Redesigning a minibinder against a Pseudomonas DUF2750 protein

The target is a DUF2750 domain-containing protein from Pseudomonas.

Target sequence: MQHHPKKISNIVSLSKKERYEYFLRKVTDSMKLWGLFDAGWATLQAENSTIVPLWPEECFAKICATNEWSNLEPQHIDLQSFIDKWIPGLEGDNHLCLIFPTPSDQGMIITAHSLHHDLKRELSQYE

Starting minibinder: MIKVRKFRREGFVVVIREFDDGTYFISILPEKGSAFKAYYDPNYKSEEEALEKIKEQIEELKKR

Structure prediction before any mutation:
């Protein structure tokens, strides 16, 4: 989905909690989510954890393709594959998720387990 | 049920997860660096096929 620049700015200006809620609604509506990719997916390294950044839409991932990520491009992940395959893998490896970072504000850091719970709760609203 | 195999190879930690439907989720995390391979491909029908693909993915990551 494409947005006008003013709408993009408004969404980016939301608090990290509001962006997290936006992420849940958007990815369960579109049935896909986004990361930054070239030969491998972008990560952040904490002392004891690998953290995977994820976005609700292509344009928001693209905005963050700067500095060490400048050669990466947005790539989507099917939501069903994320839930069925990625979540168990991320849980098993103790990797964290960074939800909807922006150039000026760090997103919400969350476990794959908690993210899975929130996604399933959001999906139940479409039954 | 998920079967898990974990090993080190050429500076990477590799984890292969096999799901009940015979497909694989594979992660390849460099010991140093900021990118990793994680992918799901329903076309892998055997661990041997997955291991060959892992060799290719490691070579790609080394170029980074």
């Amino acid at each position: 989905m494409q947005h006008h620049p003013k709408k993009i700015s408004n969404i980016v200006s939301l608090s990290k909690k509001e962006r997290y809620e936006y992420f849940l609604r958007k990815v369960t509506d579109s049935m896909k989510l986004w990361g930054l990719f070239d030969a491998g997916w972008a990560t952040l390294q904490a002392e004891n954890s690998t953290i995977v950044p994820l976005w609700p839409e292509e344009c928001f991932a693209k905005i963050c393709a700067t500095n060490e990520w400048s050669n990466l491009e947005p790539q989507h992940i099917d939501l069903q594959s994320f839930i069925d395959k990625w979540i168990p893998g991320l849980e098993g490896d103790n990797h964290l998720c960074l939800i909807f970072p922006t150039p000026s504000d760090q997103g919400m850091i969350i476990t794959a387990h908690s993210l899975h719970h929130d996604l399933k709760r959001e999906l139940s609203q479409y039954e | 049920m998920i079967k898990v195999r974990k090993f080190r190879r050429e500076g990477f930690v590799v984890v292969i997860r096999e799901f009940d439907d015979g497909t694989y989720f594979i992660s390849i995390l460099p010991e140093k660096g900021s990118a990793f391979k994680a992918y799901y491909d329903p076309n892998y029908k055997s661990e041997e096929e997955a291991l060959e693909k892992i060799k290719e993915q490691i070579e790609e990551l080394k170029k980074r």

Nothing here has been measured in a lab: the structures and the effects on binding are all computed predictions.

What happens to binding when the binder carries Q57K? Prediction: it probably stays level. Gln57, on the binder's helix, has no lasting contact with the target, and lysine only grazes the target's Ala39. Binder residues Ala35 and Phe36 pick up hydrogen bonds to the target's Thr43, but no advantage follows, and the starting design remains the running best.

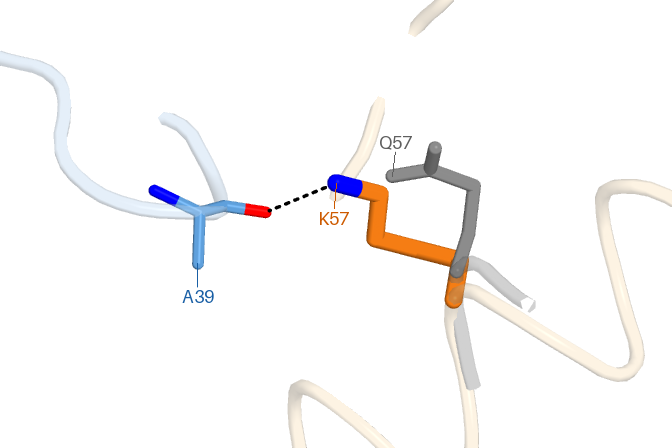
Q57K beside the target's Ala39, with the old side chain in gray, the new one in orange and target residues in blue. The close-ups each come from a single predicted structure, whose polar contacts are dashed; the text counts only contacts that most of the models share.

Is the F25D/L61Y mutant a better binder, a worse one, or equivalent? Prediction: a worse binder. Phe25, on the binder's third strand, rests against the target's helical residues Lys85, Trp86 and Gly89, while Leu61, on the binder's helix, skims the target's Ala39 and Gly40. The mutant yields no reliable bound structure. Putting a charge on a nonpolar patch could be costly, as could crowding the helix with a ring, but the pair cannot tell us which.

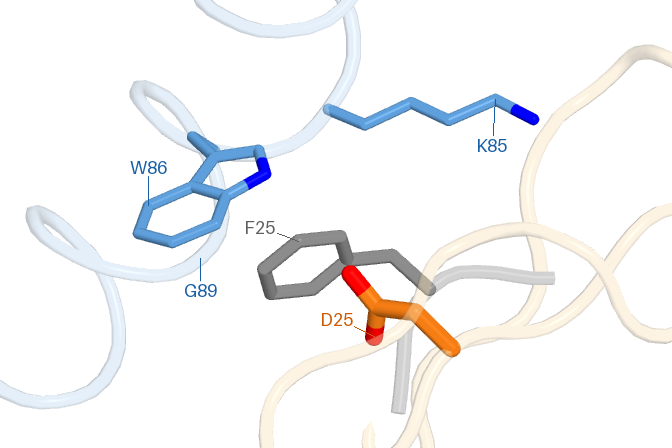
The F25D swap with the target's Lys85, Trp86 and Gly89.

How does L29T affect binding strength? Prediction: it increases greatly. On the binder's third strand, Leu29 only brushes the target's Thr50 and His95, whereas threonine settles against His95. Binder Phe36 gains contacts with the target's Thr43, Glu68 and Trp69, though binder Arg64 loses its salt bridge to the target's Asp38. Binder Tyr40, originally against the target's Lys85, now lies among Trp41, Val52, Trp86, Leu90 and His95.

Threonine is smaller than leucine and well suited to strands, so it may let this whole edge of the binder seat differently. The L29T mutant becomes the running best.

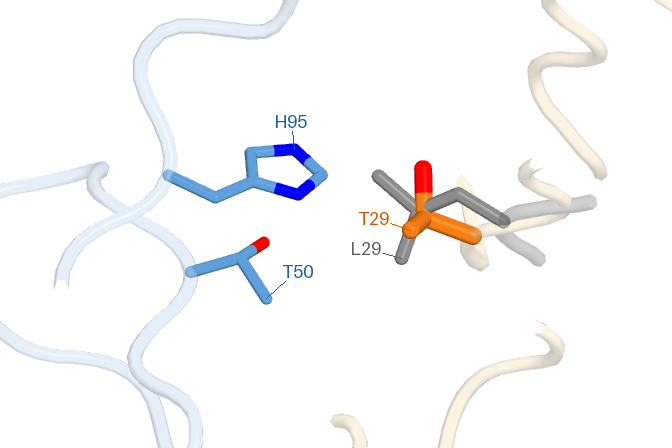
L29T with the target's Thr50 and His95.

Is V15S harmful or helpful? Prediction: harmful, apparently. Val15, on the binder's second strand, hardly reaches the target's Asp93. Serine forms a hydrogen bond to that residue, while binder Pro42 loses contact with the target's Trp86. Valine favors strands more than serine does, and the new bond may not repay the lost structural support. Val15 stays.

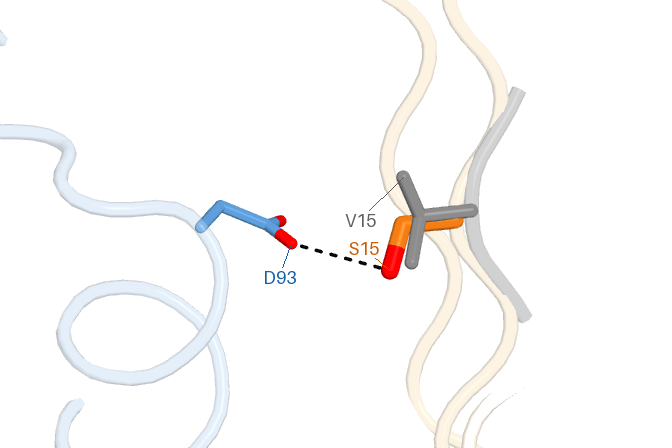
V15S beside the target's Asp93.

Does F36L raise, lower or preserve binding? Prediction: it lowers it. From a binder loop, Phe36 lies against the target's Glu68 and Trp69. Leucine keeps the Glu68 contact and the backbone pairing with the target's Thr43, but loses both the packing and the hydrogen bond with Trp69. Binder Lys37 also gives up its bond to Thr43. A broad, flat ring seems to cover this surface better than a branched chain, so Phe36 is retained.

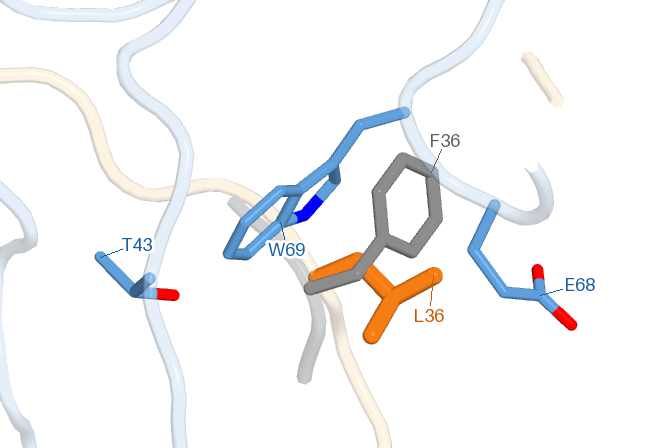
F36L with the target's Thr43, Glu68 and Trp69.

Which binds more strongly, V15D/K37Y or the running best? Prediction: the running best, by a wide margin. Lys37, in the binder's loop, touches the target's Gly40, Trp41 and Leu72 and hydrogen bonds with Asp38 and Thr43. The mutant cannot be placed on the target with confidence. Aspartate at binder position 15 would sit near the target's Asp93, making charge repulsion plausible, though the tyrosine could also contribute. Neither swap is kept.

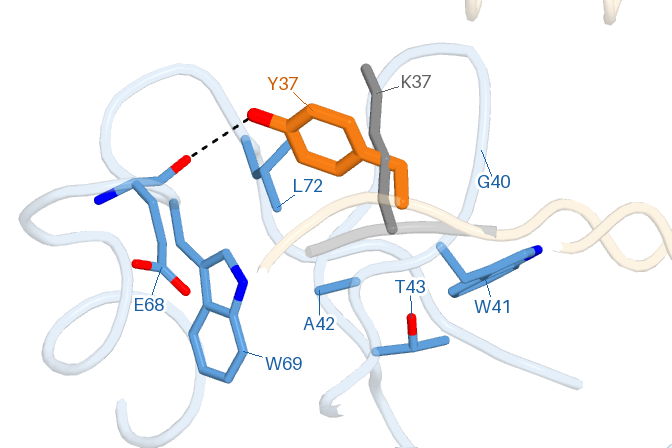
K37Y with nearby target residues, including Gly40, Trp41, Thr43 and Leu72.

What happens to binding with D21Y/Y40R? Prediction: it probably deteriorates sharply. The first swap removes the charge that lets binder loop residue Asp21 form a salt bridge with the target's Lys85. The second replaces Tyr40, on the binder's fourth strand, in the largely hydrophobic patch around the target's Trp41, Trp86 and Leu90. No trustworthy complex emerges, and this mutant alone cannot divide the blame. The running best is unchanged.

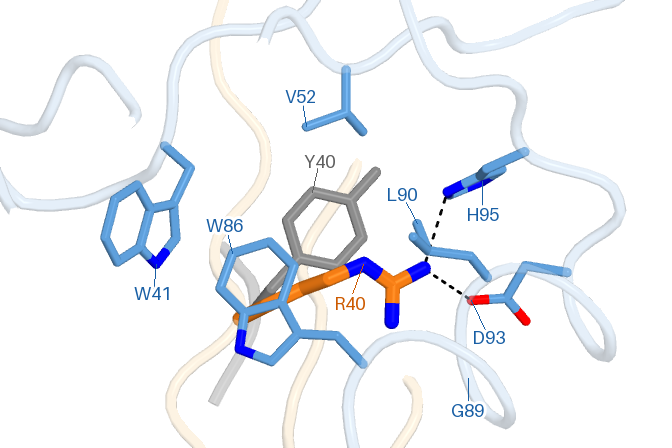
Y40R among the target's Trp41, Val52, Trp86, Leu90 and His95.

Does G33L/K37L make a better, worse or equivalent binder? Prediction: a better binder. Both swaps fall in the loop after the binder's third strand. Gly33 only grazes the target's Gln45, while leucine leans on Gln45 and Ala46. Binder Leu37 keeps the contacts with the target's Gly40 and Leu72, but drops those with Asp38, Trp41 and Thr43. Binder Pro30 and Tyr39 also come to rest on the target's Gln45 and Phe37, respectively, as a few other contacts fade.

Covering more of the target with nonpolar side chains may explain the gain, although neither swap can claim it alone. Both join L29T in the running best.

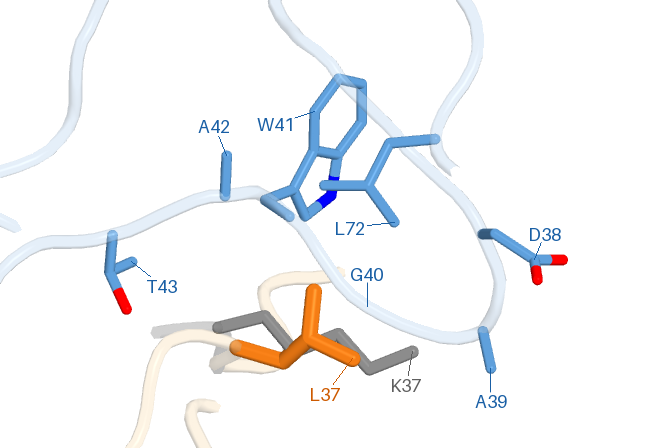
K37L with the target's loop from Asp38 to Thr43 and its Leu72.

What is the impact of F19M/E60M on binding strength? Prediction: it decreases. On the binder's second strand, Met19 meets the target's Lys85 and Pro88 just as Phe19 does. On the binder's helix, Met60 makes fuller contact with the target's Ala39 than Glu60 does. These contacts do not explain the decline, and both swaps are dropped.

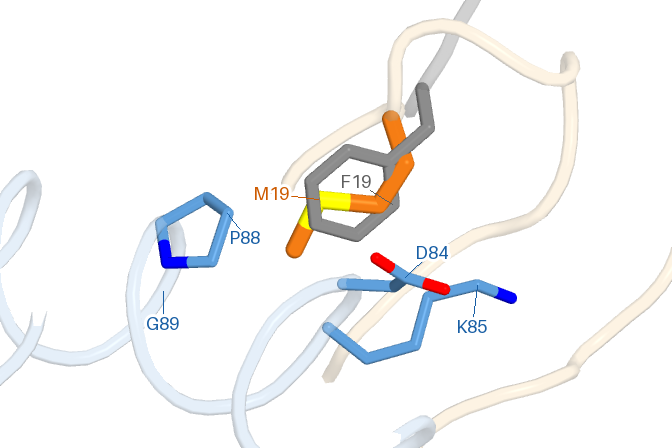
F19M with the target's Asp84, Lys85, Pro88 and Gly89.

Does L61S help or harm? Prediction: it appears very harmful. Binder Leu61 makes only glancing contact with the target's Ala39 and Gly40, and serine makes none that lasts. Binder Pro30 and Leu37 come away from the target's Gln45 and Gly40, respectively, although binder Arg64 gains contacts with the target's Asp38. Such a large penalty for so little direct contact suggests that the leucine helps hold the binder's helix against its own sheet. Leu61 stays.

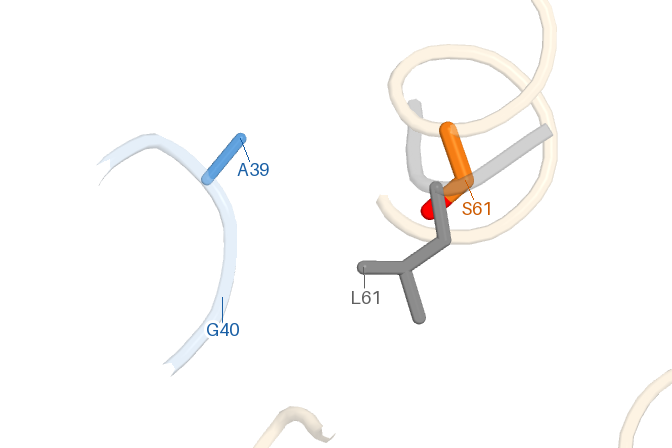
L61S beside the target's Ala39 and Gly40.

Consider F36D: does it raise, lower or preserve binding? Prediction: it lowers it substantially. Aspartate retains the backbone hydrogen bonds with the target's Thr43, but the ring's contacts with Glu68 and Trp69 both vanish, and binder Pro30 leaves the target's Gln45. The swap also puts a negative charge near the target's Glu68. Together with F36L, this suggests that backbone pairing is not enough here without the aromatic side chain. The swap is discarded.

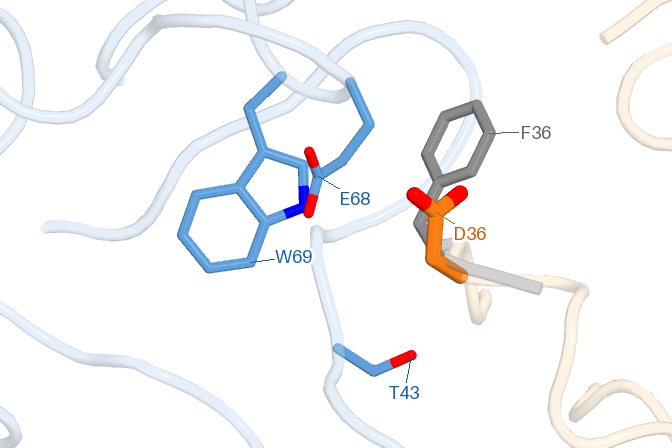
F36D with the target's Thr43, Glu68 and Trp69.

Which binds more strongly, F25W or the running best? Prediction: neither; they look equivalent. Tryptophan covers the target's Lys85, Trp86 and Gly89 as phenylalanine does, and also reaches Leu90 and hydrogen bonds to Asp93. Meanwhile, binder Tyr39 loses touch with the target's Phe37. There seems to be room for a larger ring but no net reward, so Phe25 remains.

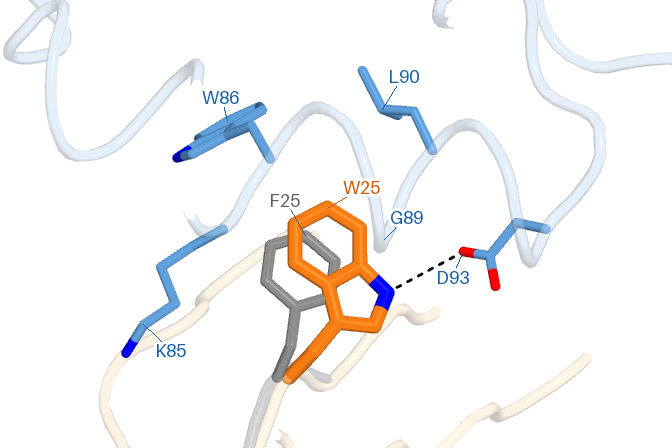
F25W with the target's Lys85, Trp86, Gly89, Leu90 and Asp93.

What happens when the binder carries F25S? Prediction: binding probably deteriorates. Serine keeps none of the ring's steady contacts with the target's Lys85, Trp86 and Gly89. Since tryptophan is tolerated, the likely requirement is a large, mostly nonpolar face that can span the gap to the target's helix. The running best keeps Phe25.

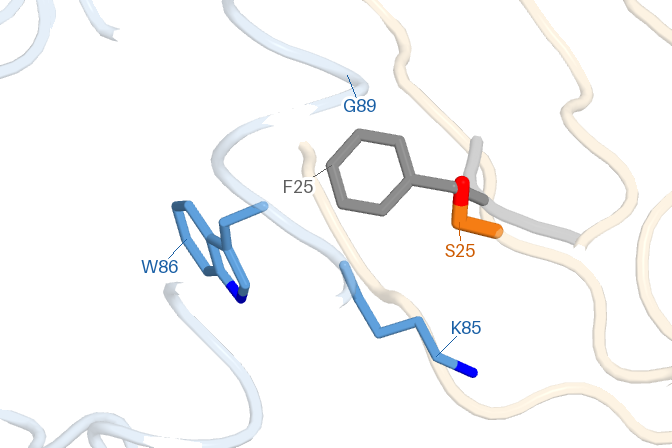
F25S with the target's Lys85, Trp86 and Gly89.

Is the V15K mutant better, worse or equivalent? Prediction: a worse binder. Where valine scarcely meets the target's Asp93, lysine lies against it and forms a salt bridge. As with serine, an attractive new polar contact comes with a poorer result. Exposed salt bridges compete with water and often earn little, and valine may be more useful in supporting the binder's strand. Val15 is kept.

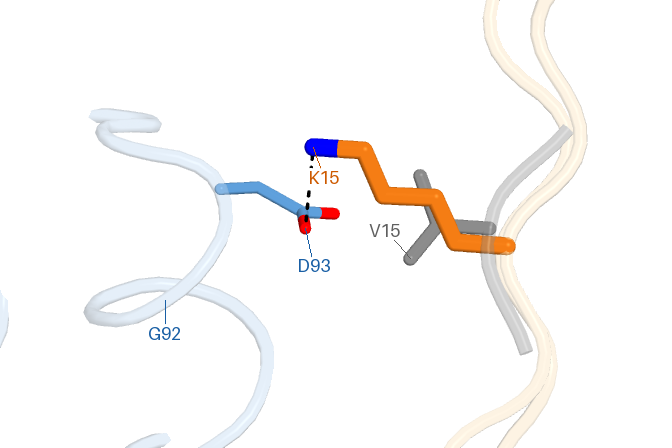
V15K beside the target's Gly92 and Asp93.

How does F19I affect binding strength? Prediction: it is essentially unaffected. Binder Phe19 sits on the target's Lys85 and Pro88, whereas isoleucine only skims these and Asp84. Binder Asn43 gains a hydrogen bond to the target's Lys85, which may offset the looser fit. The ring looks dispensable here, but with no gain the swap is not adopted.

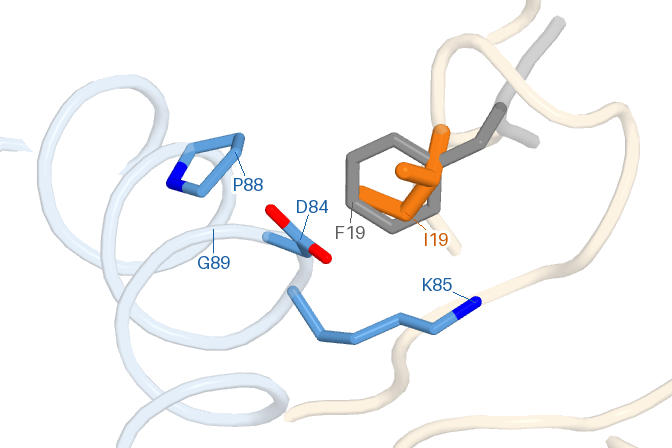
F19I with the target's Asp84, Lys85, Pro88 and Gly89.

Is Y40R on its own harmful or helpful? Prediction: neither, apparently. Arginine preserves the hydrogen bonds with the target's Trp41 and His95 and still lies along Trp86 and Leu90, though it no longer packs against Trp41, Val52 or His95. Its long carbon chain and polar tip may reproduce enough of tyrosine's role. This points toward D21Y, or the combination, as the trouble in D21Y/Y40R, with the caveat that the running best has since changed. Tyr40 stays.

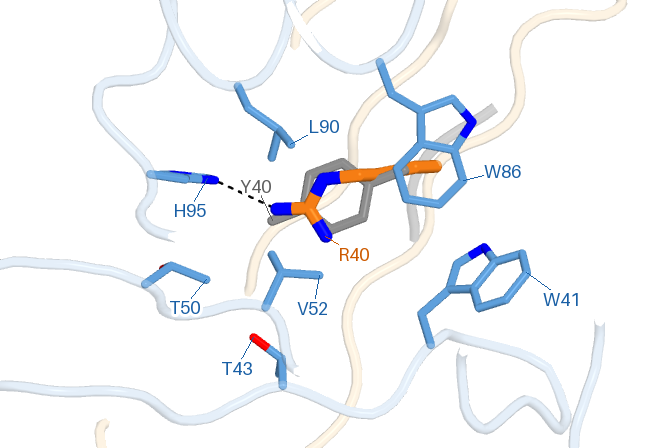
Y40R with target residues including Trp41, Trp86, Leu90 and His95.

Does Q57M raise, lower or preserve binding? Prediction: it preserves it. In the running best, Gln57 hydrogen bonds to the backbone of the target's Ala39. Methionine trades that bond for nonpolar contact with the same residue, while binder Tyr39 slips off the target's Phe37. With lysine also neutral earlier, this helix position looks permissive. Gln57 is left in place.

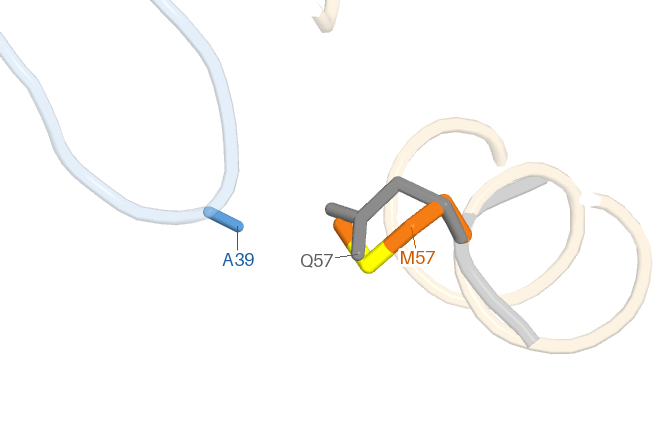
Q57M beside the target's Ala39.

How does R64W rank against the running best? Prediction: they look equivalent. Arg64, at the binder's C terminus, again has a salt bridge to the target's Asp38 in the running best. Tryptophan instead spreads over the target's Asp38, Ala39, Asn71 and Leu72. Chain ends tend to be mobile, which may limit the value of either arrangement. Arg64 remains.

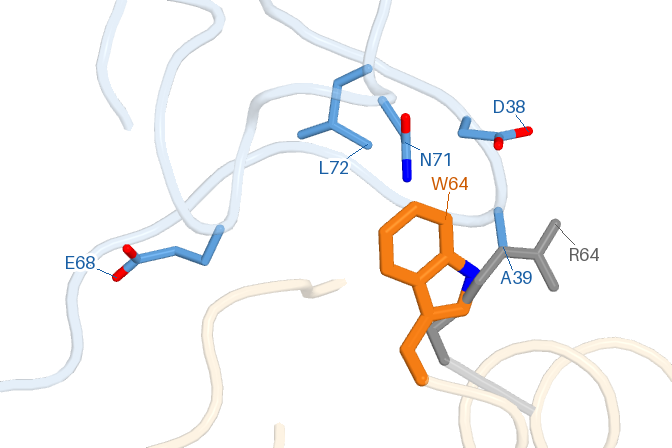
R64W with the target's Asp38, Ala39, Glu68, Asn71 and Leu72.

What happens to binding when the binder carries P42A? Prediction: it probably improves. On the binder's fourth strand, proline and alanine both rest against the target's Lys85, so the contacts offer no explanation. Proline restricts the backbone and lacks an amide hydrogen, and alanine may allow a more regular strand. The swap is carried forward.

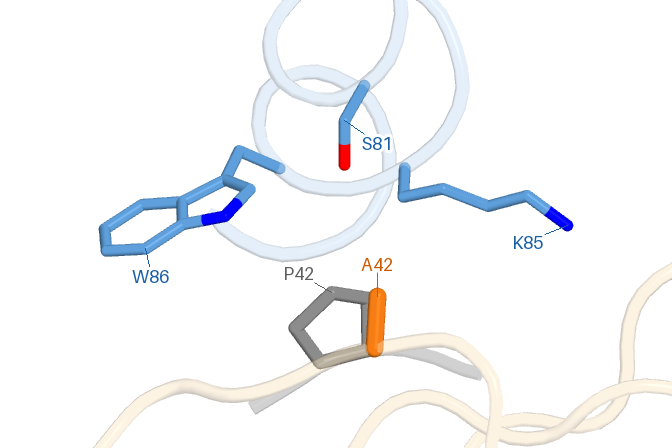
P42A with the target's Ser81, Lys85 and Trp86.

The best design overall carries L29T/G33L/K37L/P42A and is predicted to bind far better than the starting minibinder.

Final sequence: MIKVRKFRREGFVVVIREFDDGTYFISITPEKLSAFLAYYDANYKSEEEALEKIKEQIEELKKR

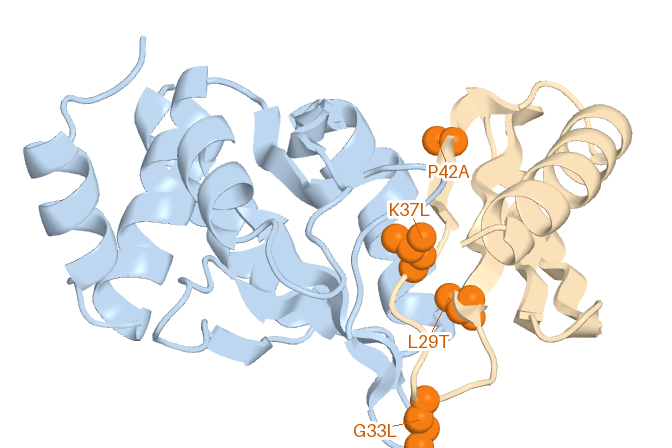
The final complex, with the target in pale blue, the binder in pale orange and side chains that differ from the start as orange spheres.

So what does this target want from a binder? The predictions favor backbone pairing with the target's Trp41 and Thr43, supported by aromatic side chains at binder position 36, against the target's Glu68 and Trp69, and binder position 25, against the target's Lys85, Trp86 and Gly89. They favor a compact threonine at binder position 29 beside the target's His95, leucines at binder positions 33 and 37 as a pair, and alanine over proline at 42. Binder position 40 accepts tyrosine or arginine, both able to reach the target's Trp86 and Leu90 and bond to His95. The best design also retains salt bridges from binder Arg17 and Asp21 to the target's Asp93 and Lys85, though neither is tested alone.

Binder positions 57 and 64 look tolerant, and 19 accepts isoleucine. The predictions argue against giving up the rings at 25 and 36, and against polar replacements for binder Val15 and Leu61, which seem to matter despite scarcely meeting the target. At position 15, they favor keeping the hydrophobic residue even over a new hydrogen bond or salt bridge.